User: The target is an EfeO-type cupredoxin-like domain-containing protein from Geodermatophilaceae, and the binder is a nanobody.

Target sequence: MGTVTTAEDGVQEVTIQTPDDYVFVPDTFTVAPGRVRLTVQSTAAQATHNFRFTPGAGVEEIPEEIPLLAAGDTETIEFEVTAPGDHPFECSFHVQLGQIGVMTVRG

Starting nanobody: QLQLVESGGGLVQAGGSMRLSCAASGSTGIELSGWHRQAPGKQRELVAAIAGGVITYDDSVKGRFTISRDNTKNTVYLQMNSLKVEDTAVYYCAREHPIGNKAVNYWGQGTQVTVSS

Computed backbone of the complex, before any changes:
């Protein structure tokens, strides 16, 4: 999990997980500029999660989000990044518990 | 022991409104409160969640359902407006509590909501 691969259509694909622990696994990954297909897979039996790029924190805004990720669900968003730099992300329900991470767009 | 009691369900005509309540007894802390529903023959689905100041809804109920919380009564509500026959389900409230570094859910017994055409 967390390995970025390029699909036949040129889109960078990556999957991260959210378990019953309040974390993302992995909580960091790196992509090149271009299109990204991010899948967030809940491996939780109990916990409810979501996923968003932290508003105002990244080098550019990425408005695509997963507002609600129930235990055991899997959701996918697709977005484009152009500028190198960091994009912090979070489960907005659990920021206080440290459920955060960083996507880096390499230069 | 945290115990949850749902109330407010029943029979309502399509287009109507209903308010569900979920009262909790026991300690509170950092927690997520959620409403789930299970229609006949379907898997249980999470339709609304509230944690601190963050509120989210499943797309199927967005704009029609409102989750809210009254901390003085330790109670979470689900206001359901513009009800559709498809909203017919047993509705369960849940409180998700971090114990150690893991989520532990407490569930109510469920309350039936039946929407008739």
């Amino acid at each position: 999990m967390g390995t970025v691969t390029t699909a036949e259509d040129g889109v960078q694909e990556v999957t991260i997980q959210t378990p019953d622990d309040y974390v993302f696994v992995p909580d960091t990954f790196t992509v090149a500029p271009g299109r990204v297909r991010l899948t967030v897979q809940s491996t939780a039996a109990q916990a409810t999660h979501n996923f968003r790029f932290t508003p105002g924190a990244g080098v550019e805004e990425i408005p695509e989000e997963i507002p609600l990720l129930a235990a055991g669900d899997t959701e996918t968003i697709e977005f484009e990044v152009t500028a190198p730099g960091d994009h912090p992300f979070e489960c907005s329900f659990h920021v206080q518990l440290g459920q955060i991470g960083v996507m880096t767009v390499r230069g | 022991q945290l115990q949850l009691v749902e109330s407010g369900g029943g029979l309502v005509q399509a287009g109507g409104s209903m308010r569900l309540s979920c009262a909790a007894s026991g300690s509170t802390g950092i927690e997520l409160s959620g409403w789930h529903r299970q229609a006949p023959g379907k898997q249980r689905e999470l339709v609304a969640a509230i944690a601190g100041g963050v509120i989210t809804y499943d797309d199927s109920v967005k704009g029609r359902f409102t989750i809210s919380r009254d901390n003085t009564k330790n109670t979470v509500y689900l206001q359901m407006n513009s009800l559709k026959v498809e909203d017919t389900a047993v509705y369960y409230c849940a409180r998700e509590h971090p114990i150690g570094n893991k989520a532990v859910n407490y569930w109510g017994q469920g309350t039936q909501v039946t929407v008739s055409s």

Where do they meet?

Reply: Mostly on the target's loops. All structures and binding outcomes here are computational estimates, and none has been measured. Numbering runs sequentially along each chain and follows no antibody scheme.

The nanobody's CDR3 lies against target D20, D21, Y22 and Q46 to T48, while CDR2 covers target P67, S92 and F93. CDR1 reaches target T48, F93 and the helical residue L97, and framework residue L46 rests on target T48, L68 and A70.

User: Take each round against the best design so far. Would D58L count as an affinity-maturing substitution?

Reply: No, predicted affinity stays about flat. In CDR2, D58 only grazes target L68, and leucine finds no lasting contact. Other contacts shift without net benefit, so the starting design stays.

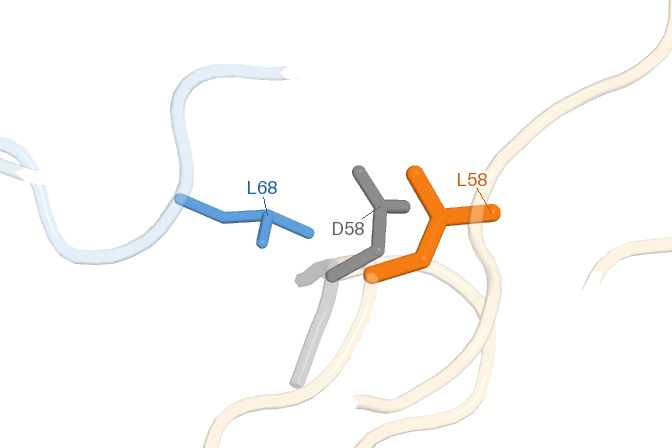
Binder D58L near target L68, with the old side chain gray, the new one orange and target residues blue. Here and below, any dashes link polar atoms that lie close in one sampled model; the discussion ignores those that don't recur across predictions.

User: How does T56Y affect complex formation?

Reply: Complex formation is predicted to be favored, and Y56 is carried forward. Threonine at this CDR2 position touches target P67 and F93, and tyrosine keeps both while adding L68. Its broad ring probably covers this hydrophobic patch better, even though binder L46 and A49 give up some packing.

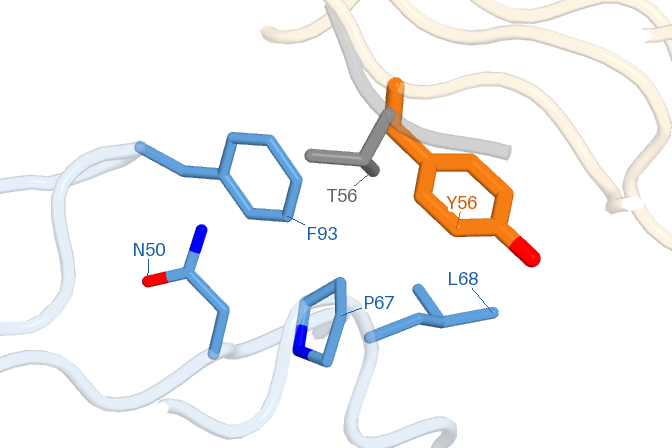
Binder T56Y with target N50, P67, L68 and F93.

User: What's the binding verdict on N101G?

Reply: Favorable: binding is predicted to be stronger, so G101 joins Y56. Both residues at this CDR3 position merely brush target D20, D21 and Y22. Nearby, binder E96 trades some contact with target T48 for packing and a hydrogen bond with Y22, and binder A103 gains a backbone hydrogen bond to target D20. Glycine's flexibility may help the loop settle.

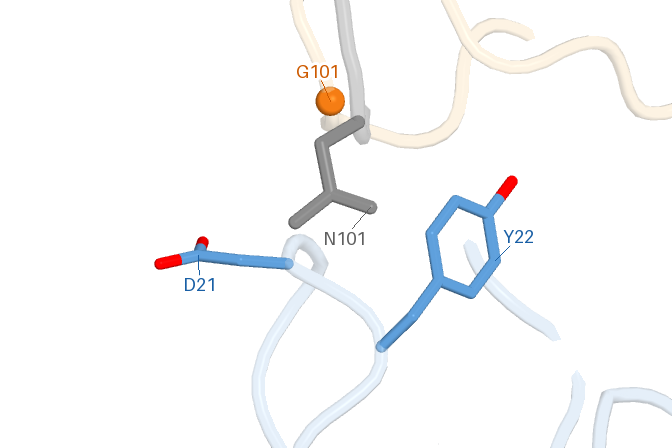
Binder N101G with target D21 and Y22.

User: Do P98L, A103K and V104T together alter association with the target?

Reply: Yes, association is predicted to be severely disrupted. Before these CDR3 substitutions, P98 rests on target Y22, A103 nestles among target D20, Y22, Q46 and A47, and V104 skims target Q46. Afterward the nanobody cannot be placed reliably. The set is dropped, and this round alone cannot apportion blame.

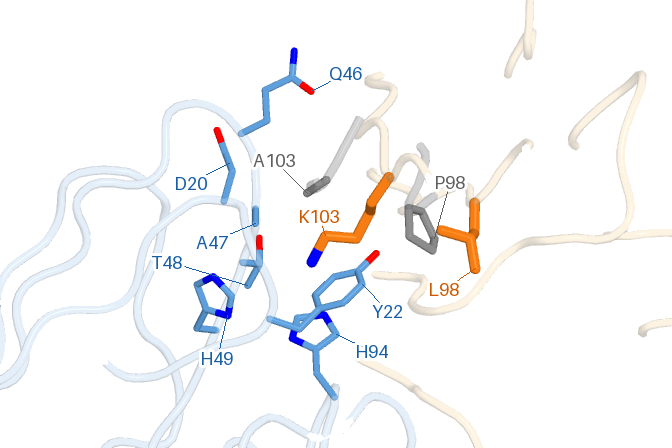
Binder A103K and P98L with target D20, Y22, Q46, A47, T48, H49 and H94.

User: Would A103K alone mature affinity?

Reply: No, it sharply erodes predicted affinity, leaving no dependable bound arrangement. Alanine fits its methyl group among the target's loops while its backbone bonds to that of target D20. Lysine is probably too long for that space, despite the acidic residues nearby. This substitution could account for the previous result, though that does not clear the other two.

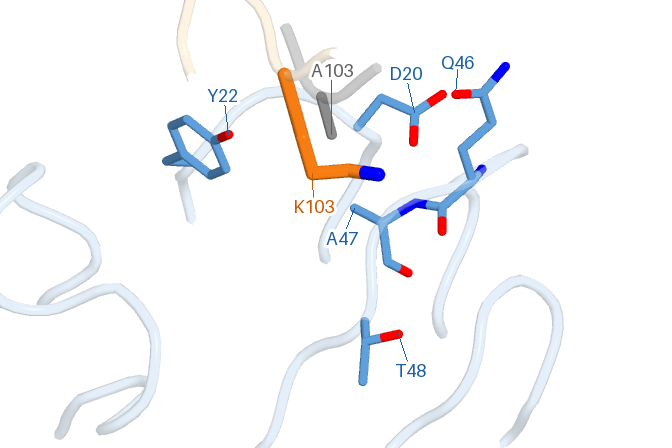
Binder A103K with target D20, Y22, Q46, A47 and T48.

User: What does N105L do to complex formation?

Reply: Complex formation is predicted to be disfavored. N105, in CDR3, hydrogen-bonds through its side chain to both the backbone and side chain of target Q46. Leucine keeps the packing and the bond from its own backbone, but cannot replace the amide's bonds, which likely explains the decline.

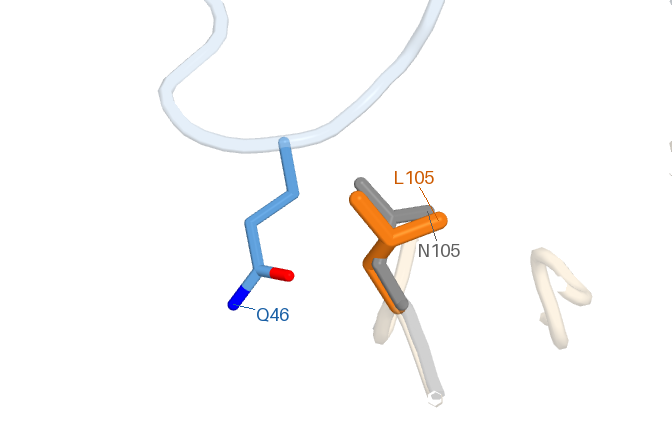
Binder N105L with target Q46.

User: And the verdict on N105I?

Reply: Unfavorable, with weaker binding expected. Isoleucine still touches target Q46 but makes no hydrogen bond to it, even through the backbone. Binder E96 also loses its bond to target H94. A second hydrophobic replacement suggests that packing alone is not enough here, and N105 stays.

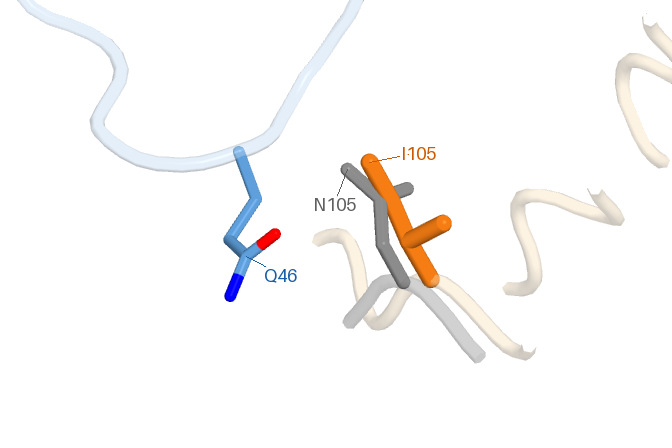
Binder N105I with target Q46.

User: Does A103M change the nanobody's association?

Reply: Yes, modelled association is badly disrupted. With alanine's snug fit against target D20, Y22, Q46 and A47 replaced, no trustworthy placement emerges. Methionine is uncharged yet fares like lysine, which points to size as their shared problem.

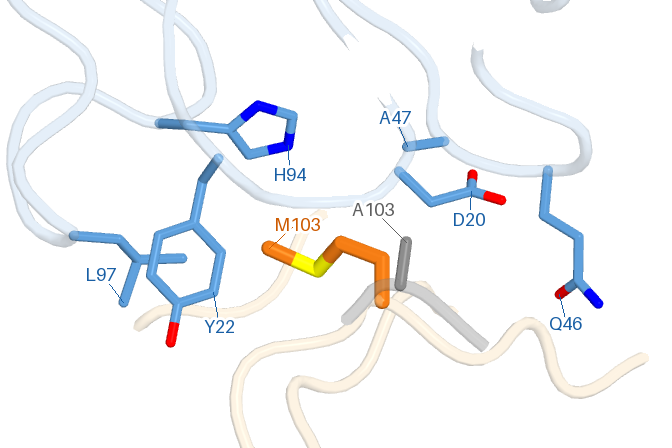
Binder A103M with target D20, Y22, Q46, A47, H94 and L97.

User: Is G101D an affinity-maturing change?

Reply: No, it lowers predicted affinity, so glycine stays. Aspartate, like glycine, hardly meets target D20, D21 and Y22, but neighboring binder K102 loses its packing against D21. A negative charge near the acidic pair, or reduced loop flexibility, could be responsible. The contacts do not settle which.

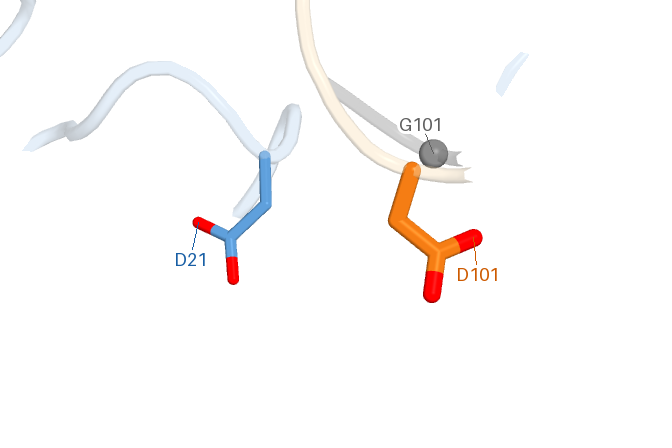
Binder G101D with target D21.

User: What is predicted for complex formation with N105H?

Reply: It is predicted to be disfavored. Histidine preserves the packing and some hydrogen bonding with target Q46 but misses the bond to that residue's backbone. Binder E96 also shifts contact from target Y22 toward T48. Every replacement tried for N105 loses the bond to the Q46 backbone, so asparagine's exact geometry seems to matter beyond its polarity.

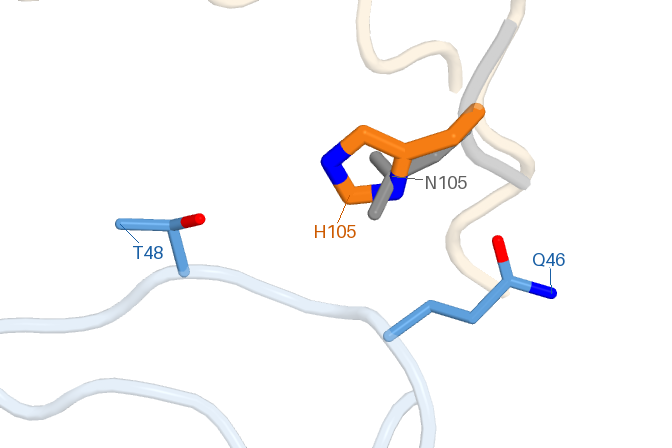
Binder N105H with target Q46 and T48.

User: What's the verdict on T28V, V54Y and H97V together?

Reply: Favorable: stronger binding is predicted, and all three enter the best design so far. In CDR2, V54 touches target S92 and F93. Tyrosine keeps those contacts, lies against target R52 and hydrogen-bonds to target N50. Binder position 28, in CDR1, has no steady contact either way, and position 97, in CDR3, only grazes target Y22. Tyrosine's longer reach and polar tip offer a plausible explanation, but no variant isolates it.

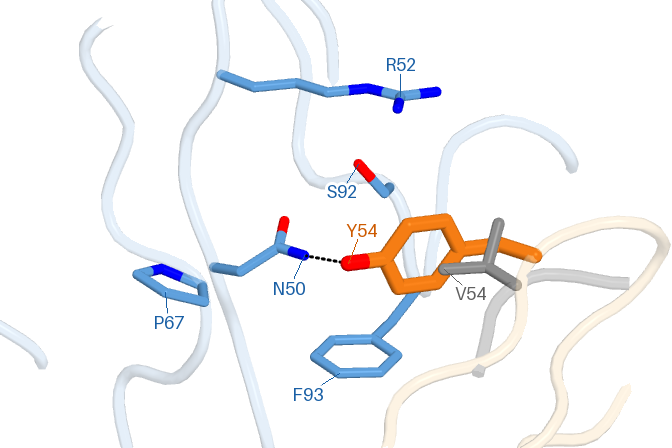
Binder V54Y with target N50, R52, P67, S92 and F93.

User: Do E96Q, P98F and N105H together affect association?

Reply: Yes, it is predicted to be heavily disrupted, and the set is discarded. Beforehand, binder E96 bonds to target T48 and H94, P98 rests on target Y22 and L97, and N105 holds target Q46. With all three CDR3 residues changed, the bound arrangement is too uncertain to read. N105H is unfavorable in an earlier round, but its share here is unknown.

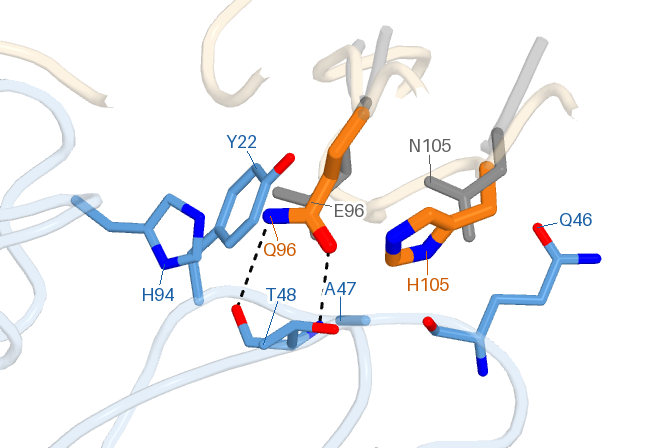
Binder E96Q and N105H with target Y22, Q46, A47, T48 and H94.

User: Would P98F by itself mature affinity?

Reply: No, computed affinity falls. Phenylalanine keeps target Y22 but exchanges L97 for D21. Binder I30 loses target Q96 and L97, although binder E31 picks up L97, and binder Y54 loses its bond to target N50. Compact, rigid proline may hold CDR3 in a shape that also suits the neighboring loops.

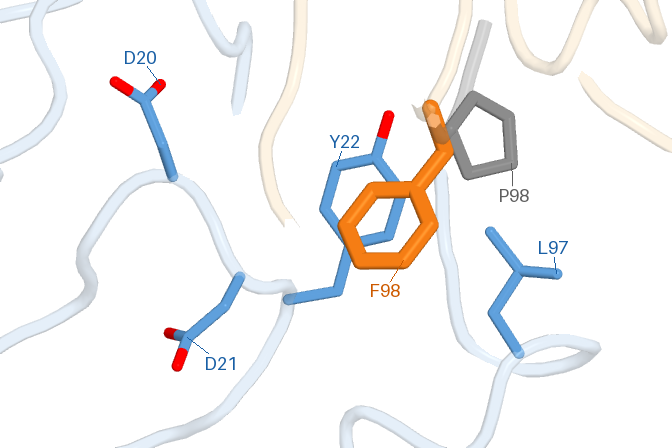
Binder P98F with target D20, D21, Y22 and L97.

User: How does complex formation respond to A103D?

Reply: It is predicted to be strongly disfavored. Aspartate keeps the backbone bond to target D20 and adds a hydrogen bond to target Y22, but loses target Q46 and puts its negative charge close to that of D20. The bonds from binder E96 to target H94 and binder Y54 to target N50 also disappear. Repulsion and crowding probably outweigh the new bond.

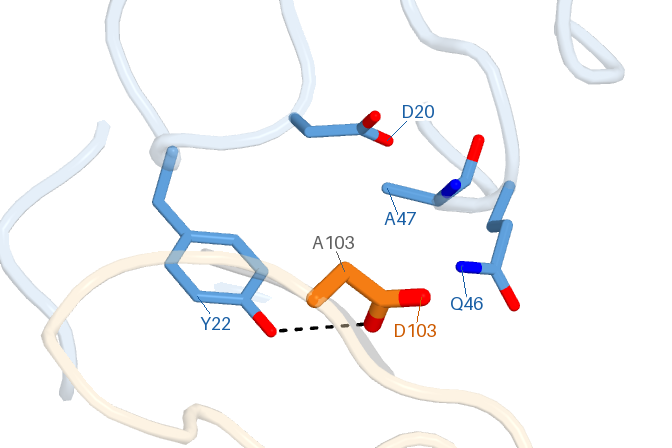
Binder A103D with target D20, Y22, Q46 and A47.

User: What's the binding verdict on E96I?

Reply: Unfavorable, with far weaker binding predicted. Glutamate lies against target A47 and hydrogen-bonds to target H94 and the T48 backbone. Isoleucine's side chain can form neither bond, and no reliable complex emerges, suggesting that E96 is a polar anchor for CDR3.

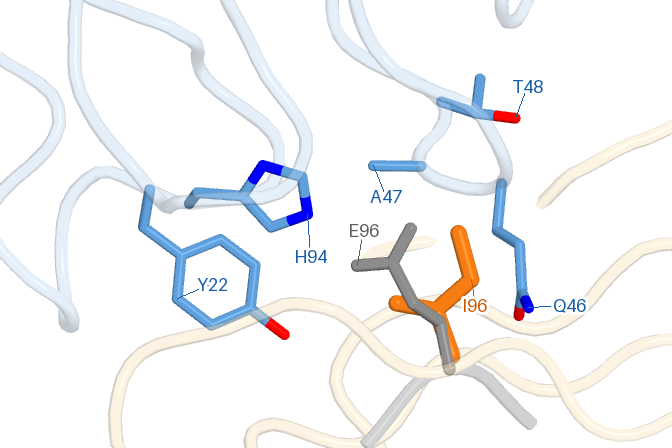
Binder E96I with target Y22, Q46, A47, T48 and H94.

User: Does K102Y alter association?

Reply: No, association is predicted to be essentially unaffected, so K102 stays. Lysine and tyrosine at this CDR3 position both lie against target D20 and D21. A positive charge appears dispensable here, despite the acidic neighbors.

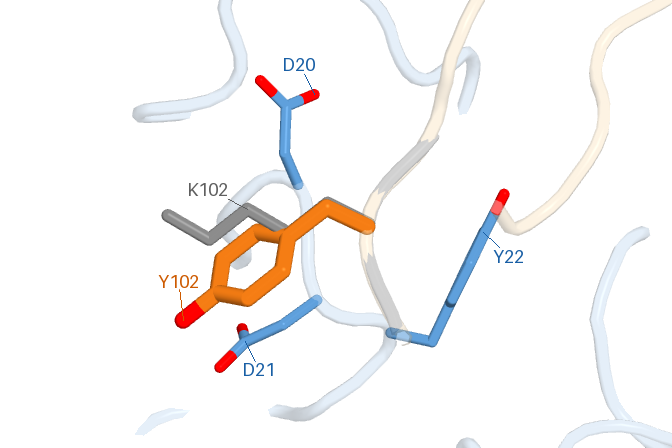
Binder K102Y with target D20, D21 and Y22.

User: Which design is best overall?

Reply: The one carrying T28V, V54Y, T56Y, H97V and N101G. Its predicted binding is far better than the starting nanobody's, and its interface is modelled with confidence.

Final sequence: QLQLVESGGGLVQAGGSMRLSCAASGSVGIELSGWHRQAPGKQRELVAAIAGGYIYYDDSVKGRFTISRDNTKNTVYLQMNSLKVEDTAVYYCAREVPIGGKAVNYWGQGTQVTVSS

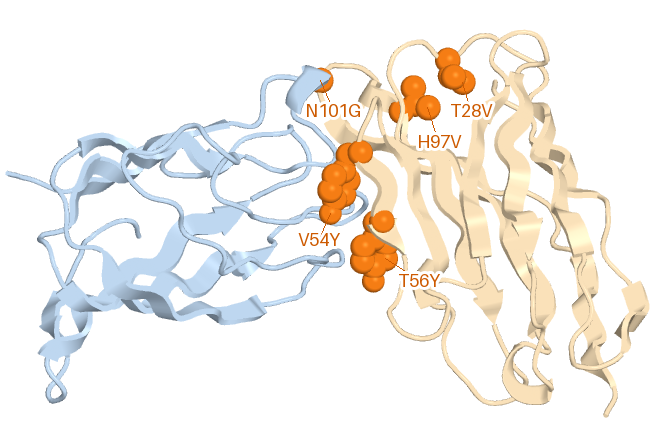
The whole final complex, with the target pale blue, the binder pale orange and side chains that differ from the start as orange spheres.

User: What does this target want from a binder?

Reply: The predictions favor a closely fitted CDR3 alongside an aromatic CDR2. In CDR3, they favor glutamate at 96 to bond with target T48 and H94, proline at 98 against target Y22 and L97, a small alanine at 103 among the target's loops, and asparagine at 105 to pair with target Q46. Glycine is preferred at 101, perhaps for the loop shape it allows.

In CDR2, they favor tyrosine at 56 over target P67, L68 and F93. Tyrosine at 54 extends the interface to target N50 and R52, though its support comes only from a combined change. Binder I30, L32, L46 and A51 supply further nonpolar packing, with no alternatives tried, while binder positions 58 and 102 each tolerate the one replacement tried.

The predictions argue most strongly against long or acidic side chains at binder position 103 and against trading E96 for a hydrophobic residue such as isoleucine. They also disfavor leucine, isoleucine or histidine at 105, phenylalanine at 98 and aspartate at 101.